Mutating a minibinder against acylphosphatase

The target is an acylphosphatase from the Patescibacteria group: MLKHINIKIYGNVQGVGFRQAIKAKADSLNITGYTRNIPNGSVYVESEGEEGNLNKLVEWCNDGPETAEVDSVKVEDGQIKEFDDFKAL

The starting binder has 70 residues: DEDDLEERFRDFVRRLRRRLRDFFDRLRERRRIRFTWRVSGDTARLIVRIFGPDGVRTFSFDPDEIRILD

The site centres on the target strand running from Val70 to Asp77. The binder's first strand pairs with it, Phe35, Trp37 and Val39 making backbone hydrogen bonds to target Val73, Val75 and Asp77. The binder's first helix lies over target Tyr10, Asp71 and Ser72, while binder Arg32 and Arg34 reach a target helix carrying Glu59, Asn62 and Asp63.

All structures and outcomes here come from computation, not from experiment. Each mutation is made in the binder and compared with the running best, which at first is the starting design.

Trial 1. Phe35, in the first strand, rests against target Ser72 and shares a backbone hydrogen bond with target Val73. What does Phe35→His do?

Prediction: The mutation is predicted to be very harmful, and the binder can no longer be placed reliably. No contacts can be read, but a smaller, polar ring may be a poor substitute for hydrophobic packing beside the paired strands.

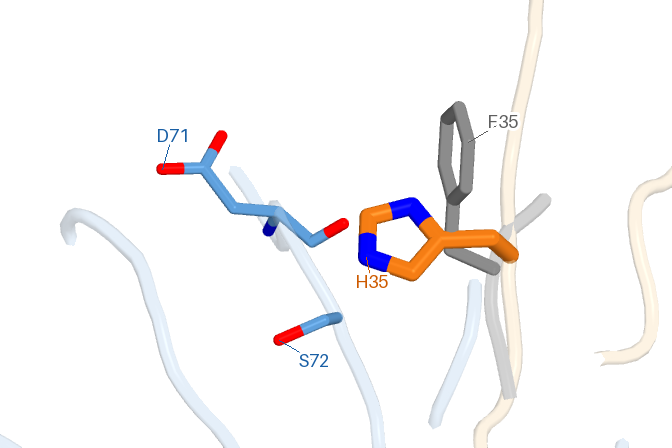
Phe35→His near target Asp71 and Ser72, with the old side chain gray, the new one orange and target residues blue. Only one of the repeated predictions is pictured each time, with dashes for its possible hydrogen bonds; the description keeps to bonds found in a majority of the models.

Trial 2. Ile68, in the second helix, has no lasting contact with the target. Does Ile68→Leu matter?

Prediction: It comes out level in the prediction and is not kept. Leucine also stays off the target, and is much like isoleucine in size and hydrophobicity.

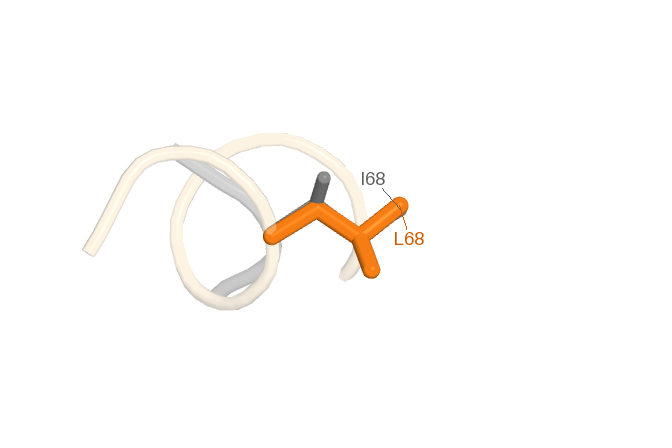
Ile68→Leu, with no target residue near enough to draw.

Trial 3. Arg10, in the first helix, lies against target Tyr10. How does Arg10→Trp fare?

Prediction: The mutant is predicted to bind far worse, with no dependable placement on the target. Perhaps a flexible arginine can lie along the tyrosine ring in a way that the bulky, rigid indole cannot match.

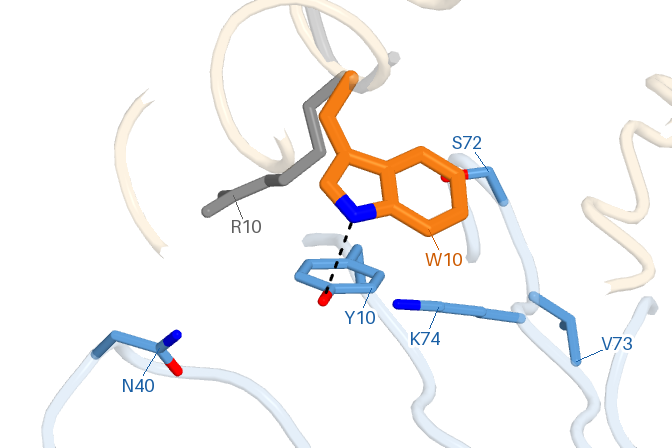
Arg10→Trp with target Tyr10, Asn40, Ser72, Val73 and Lys74.

Trial 4. Arg32, in a loop, forms a salt bridge with target Asp63. What follows from Arg32→Asn?

Prediction: The swap is predicted to be harmless, though it is not adopted. The shorter, neutral asparagine only grazes target Asp63, which suggests that this salt bridge contributes little.

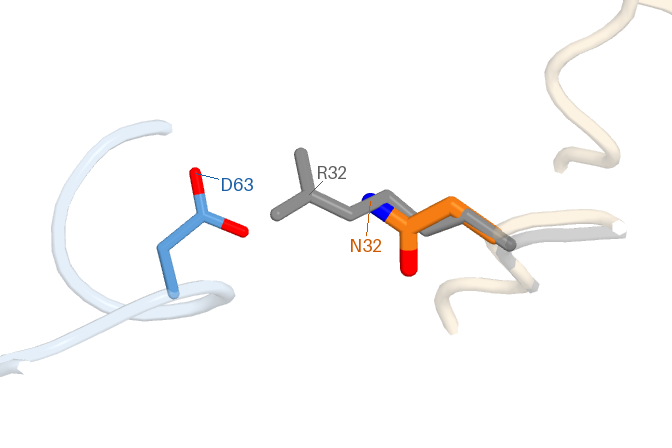
Arg32→Asn with target Asp63.

Trial 5. Phe9, in the first helix, touches target Ser72. What is the effect of Phe9→Leu?

Prediction: Predicted binding hardly changes, and phenylalanine stays. Leucine makes no regular target contact, and binder Ser40 loses its hydrogen bond to target Asp77, so neither lost interaction appears essential.

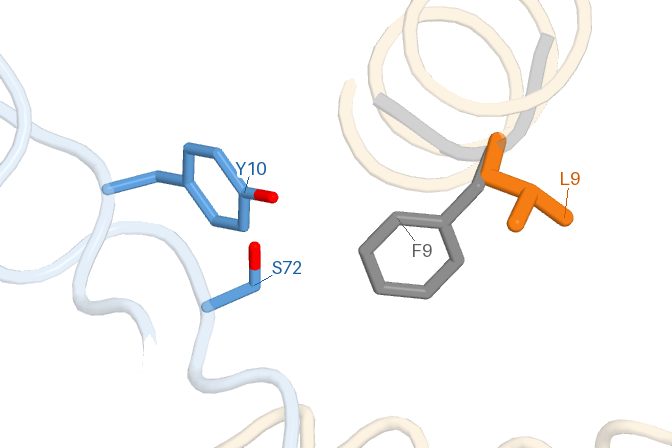
Phe9→Leu with target Tyr10 and Ser72.

Trial 6. Arg34, in the first strand, leans on target Asn62 and forms a salt bridge with target Asp63. What happens with Arg34→His?

Prediction: This design comes out far ahead in the prediction and becomes the running best. Histidine still sits against target Asn62 and replaces the salt bridge with a hydrogen bond to target Asp63. A compact polar ring probably fits this helix better, and has less flexibility to lose than a long arginine.

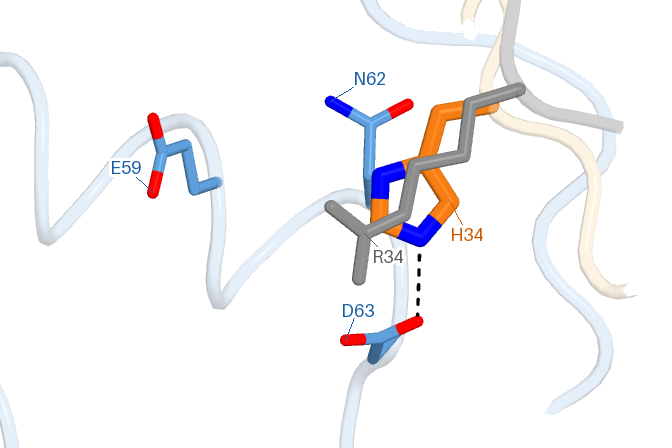
Arg34→His with target Glu59, Asn62 and Asp63.

Trial 7. Asp22 sits in the first helix, clear of the target. How does the design respond to Asp22→Gly?

Prediction: The mutation is predicted to be harmless but is not kept. Glycine makes no target contact either, and its tendency to weaken helices does not show in this result.

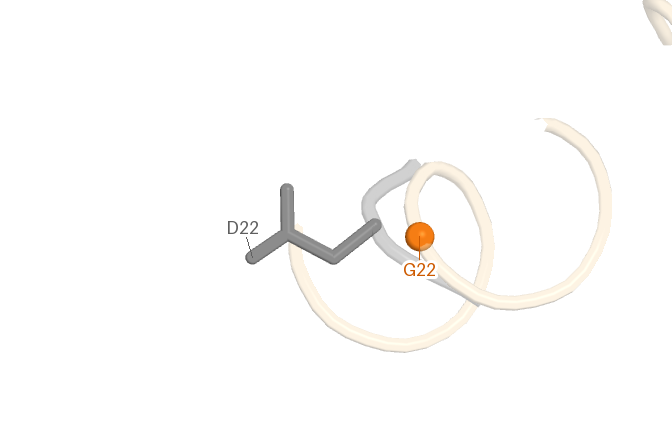
Asp22→Gly, with no target residue within drawing range.

Trial 8. Glu2, in the first helix, lies near target Glu76, another negative charge. What does Glu2→Gln do?

Prediction: The mutant is predicted to bind about as well, so Glu2 remains. Glutamine removes the like charge without forming a lasting contact. Any repulsion at this end of the chain is probably weak.

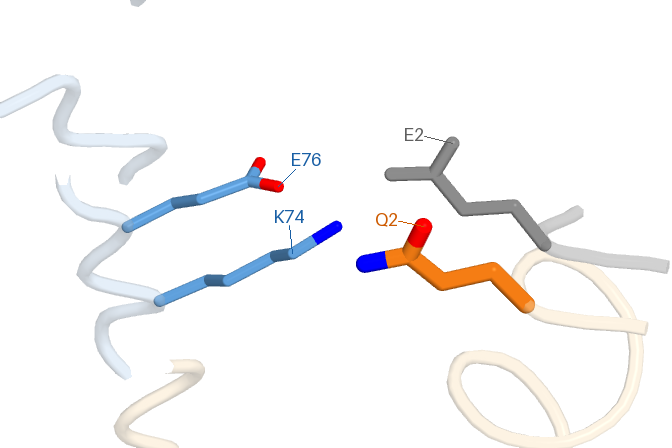
Glu2→Gln with target Lys74 and Glu76.

Trial 9. In the running best, Thr36 of the first strand hydrogen-bonds to target Asn62. What comes of Thr36→Gln?

Prediction: The two designs are about even in the prediction, and threonine stays. Glutamine gives up the hydrogen bond and rests on target Val75. Binder Trp37 gains contact with target Tyr10 while binder Phe9 leaves target Ser72, so gains and losses may cancel.

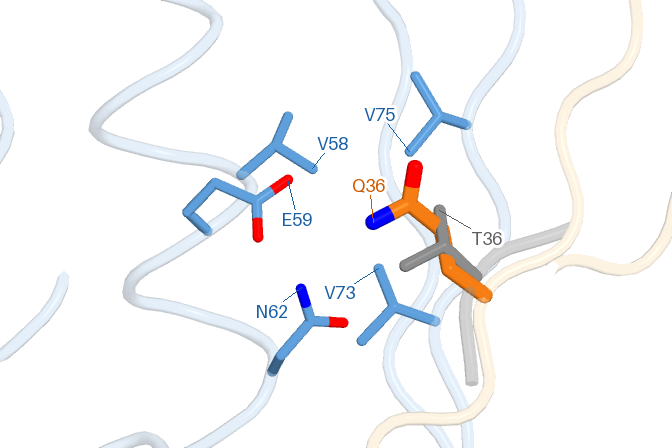
Thr36→Gln with target Val58, Glu59, Asn62, Val73 and Val75.

Trial 10. Binder Glu2 still lies near the like charge of target Glu76. Does Glu2→Asp make a difference?

Prediction: It is predicted to be neutral and is left out. Aspartate has no lasting target contact. Binder Arg49 now touches target Glu59, and binder Glu6 loses its salt bridge to target Lys8. As with glutamine, position 2 seems to matter little.

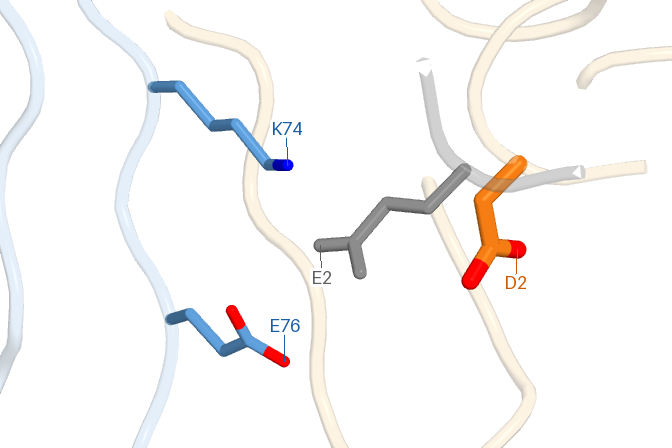
Glu2→Asp with target Lys74 and Glu76.

Trial 11. Glu29 is a loop residue with no regular partner on the target. How does Glu29→Ala fare?

Prediction: The complex is predicted to be about as stable, and the running best stands. Alanine also lacks a partner, so the lost charge is probably too remote to count.

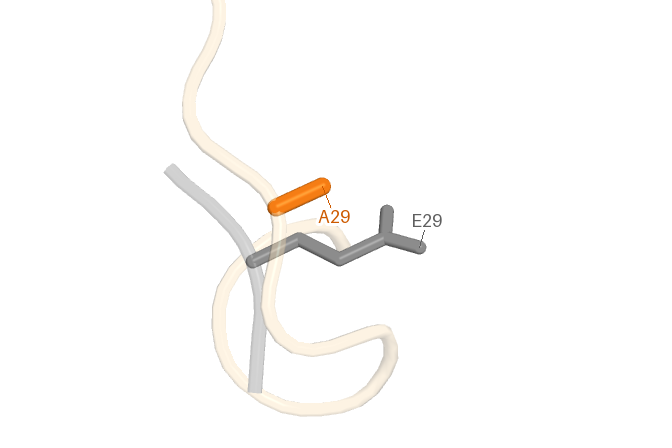
Glu29→Ala, with no target residue close enough to show.

Trial 12. Arg8, in the first helix, has no regular partner on the target either. What happens with Arg8→Leu?

Prediction: The mutation is predicted to be helpful and joins His34 in the running best. Leucine itself stays off the target. Binder Trp37 gains contact with target Tyr10, binder Phe9 leaves target Ser72, and binder Glu6 loses a salt bridge it had with target Lys74. These shifts do not clearly explain the gain, though leucine may alter how the helix settles.

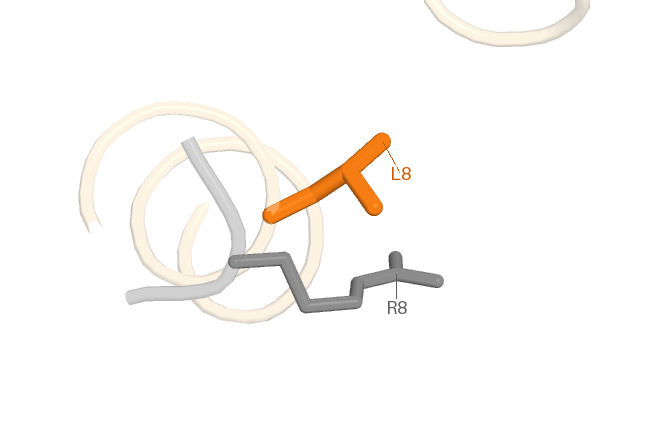
Arg8→Leu, with no target residue near enough to draw.

Trial 13. The loop residue Arg32 retains its salt bridge to target Asp63. What does Arg32→Lys do?

Prediction: It comes out neither ahead nor behind in the prediction, and arginine stays. Lysine keeps the salt bridge and lies against the same aspartate. Since asparagine is also tolerated, the position appears permissive.

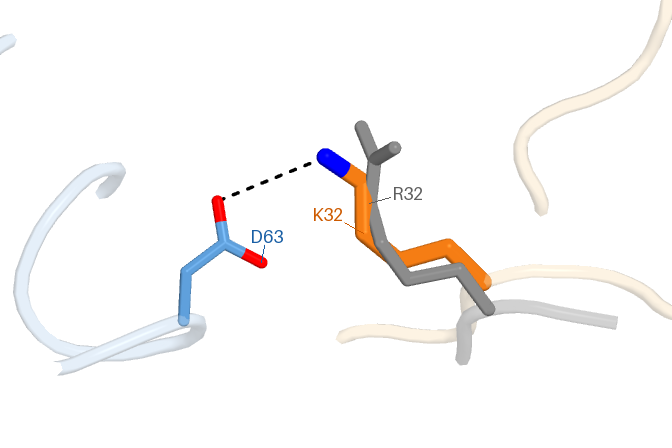
Arg32→Lys with target Asp63.

Trial 14. Gly52 lies in a loop, out of contact with the target. What is the effect of Gly52→Phe?

Prediction: The mutation is predicted to be harmless and is not carried forward. The new ring finds no target partner. Binder His34 gains packing with target Asp63 and binder Phe35 a backbone hydrogen bond to target Asn62, while binder Glu6 loses its salt bridge to target Lys8, apparently with little net effect.

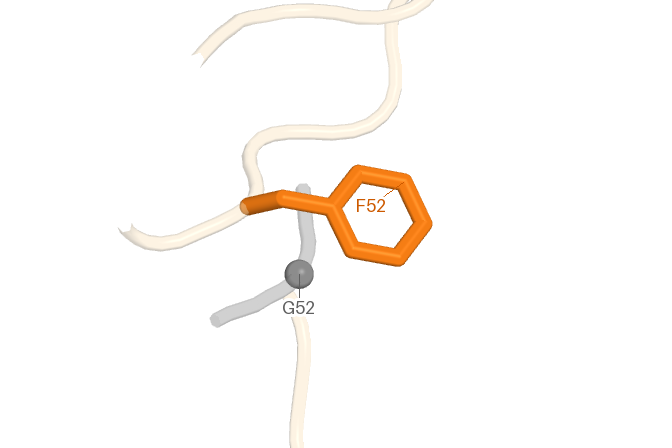
Gly52→Phe, with no target residue within drawing range.

Trial 15. Glu6, in the first helix, forms a salt bridge with target Lys8, and both touches and hydrogen-bonds to target Tyr10. How does Glu6→Gln fare?

Prediction: It is predicted to destabilize the complex and is dropped. Glutamine only brushes target Tyr10 and Lys74, and binder Val13 loses contact with target Ser72. The two side chains are alike in size, so the negative charge is probably what suits this patch of lysines and tyrosine.

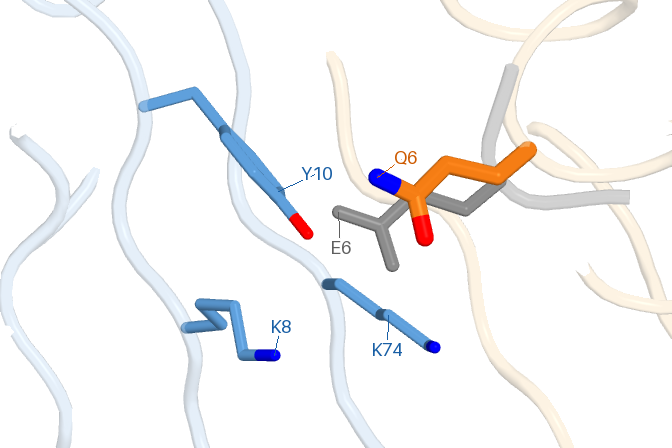
Glu6→Gln with target Lys8, Tyr10 and Lys74.

Trial 16. Trp37, in the first strand, lies against target Tyr10 and Lys74, and its backbone bonds to target Val73 and Val75. What follows from Trp37→Tyr?

Prediction: Predicted binding is much the same, and tryptophan remains. The new residue loses contact with target Tyr10 but keeps the backbone bonds and the packing on target Lys74, which gains a salt bridge from binder Glu6. A smaller aromatic ring seems sufficient here.

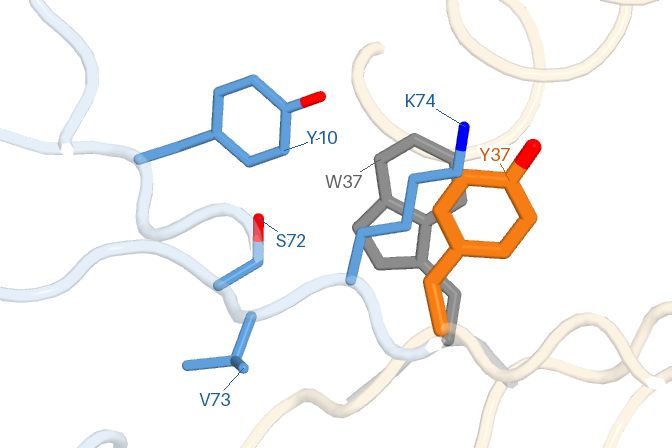
Trp37→Tyr with target Tyr10, Ser72, Val73 and Lys74.

Trial 17. Binder Arg10 still rests on target Tyr10. What does Arg10→Trp do now that the binder carries Leu8 and His34?

Prediction: Again it comes out far behind in the prediction. This time tryptophan does lie against target Tyr10, but binder Trp37 loses its contact with that residue. Trial 16 tolerates such a loss, so the likelier cause is the indole's bulk or the missing positive charge.

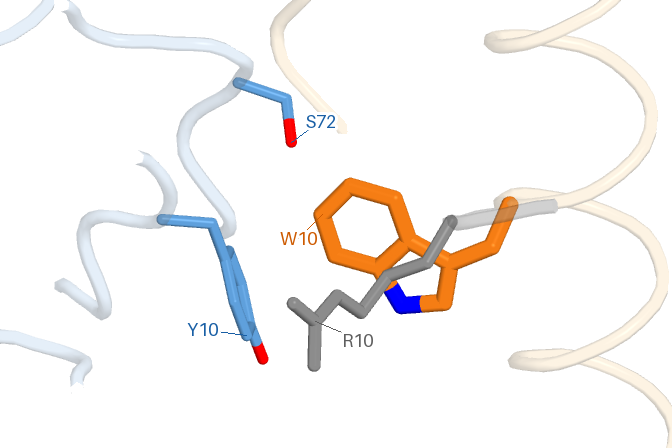
Arg10→Trp with target Tyr10 and Ser72.

Trial 18. In the running best, Phe9 of the first helix has no lasting target contact. What happens with Phe9→Trp?

Prediction: The mutant is predicted to bind better and becomes the running best. Tryptophan reaches target Tyr10, Ser72 and Lys74. Binder Glu6 moves its salt bridge from target Lys8 to target Lys74 and stops packing against target Tyr10, and binder Val13 leaves target Ser72. The larger ring likely spans a gap that phenylalanine and leucine leave unfilled.

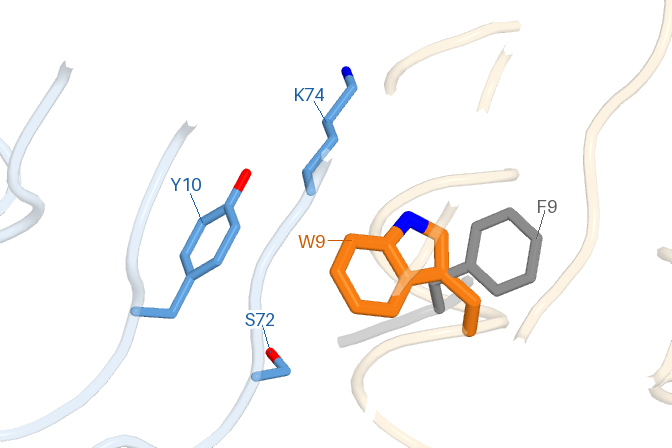
Phe9→Trp with target Tyr10, Ser72 and Lys74.

Trial 19. Ser60, in the third strand, makes no regular contact with the target. What does Ser60→Asp do?

Prediction: It is predicted to destabilize the complex greatly, so serine stays. Aspartate also lacks a target partner, and binder Glu6 regains its salt bridge to target Lys8. The contacts do not explain the loss. Aspartate is generally a poor strand former and may disturb the binder's own sheet.

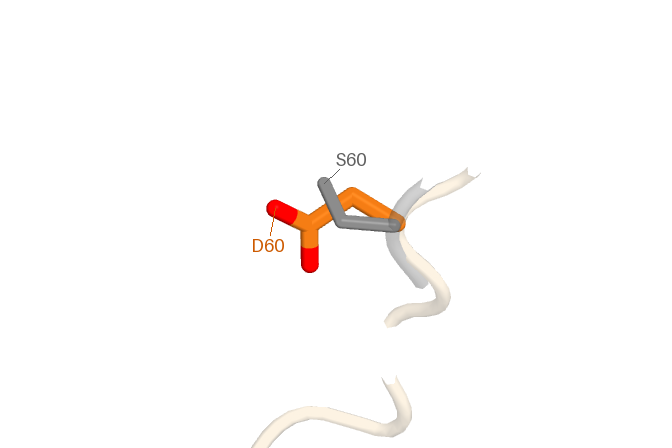
Ser60→Asp, with no target residue close enough to show.

The overall best design carries Arg8→Leu, Phe9→Trp and Arg34→His. It is predicted to bind far better than the start, with a confidently modelled interface.

Its sequence is: DEDDLEELWRDFVRRLRRRLRDFFDRLRERRRIHFTWRVSGDTARLIVRIFGPDGVRTFSFDPDEIRILD

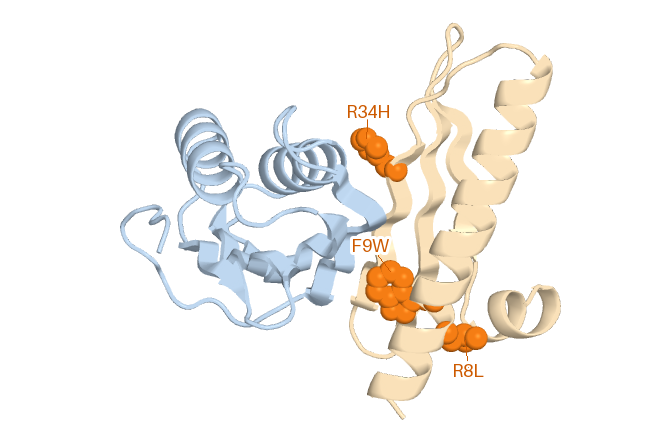
The final complex, with the target pale blue, the binder pale orange and the side chains that differ from the start as orange spheres.

The predictions favor a binder that pairs with the target's strand through the backbones of positions 35, 37 and 39, with phenylalanine at 35 and either tryptophan or tyrosine at 37. Facing the target helix, they favor a compact hydrogen-bonding residue at 34, where the final histidine bonds to target Glu59 and Asp63. Around target Tyr10 and Lys74, they favor a binder helix with a negative charge at 6, a large aromatic ring at 9 and arginine retained at 10. Leucine at 8 appears to help indirectly, while binder positions 2, 32 and 36 tolerate the replacements tried. The changes to avoid, as modelled, are histidine at 35, tryptophan at 10, neutral glutamine at 6 and aspartate at 60, even though that last position lies outside the interface.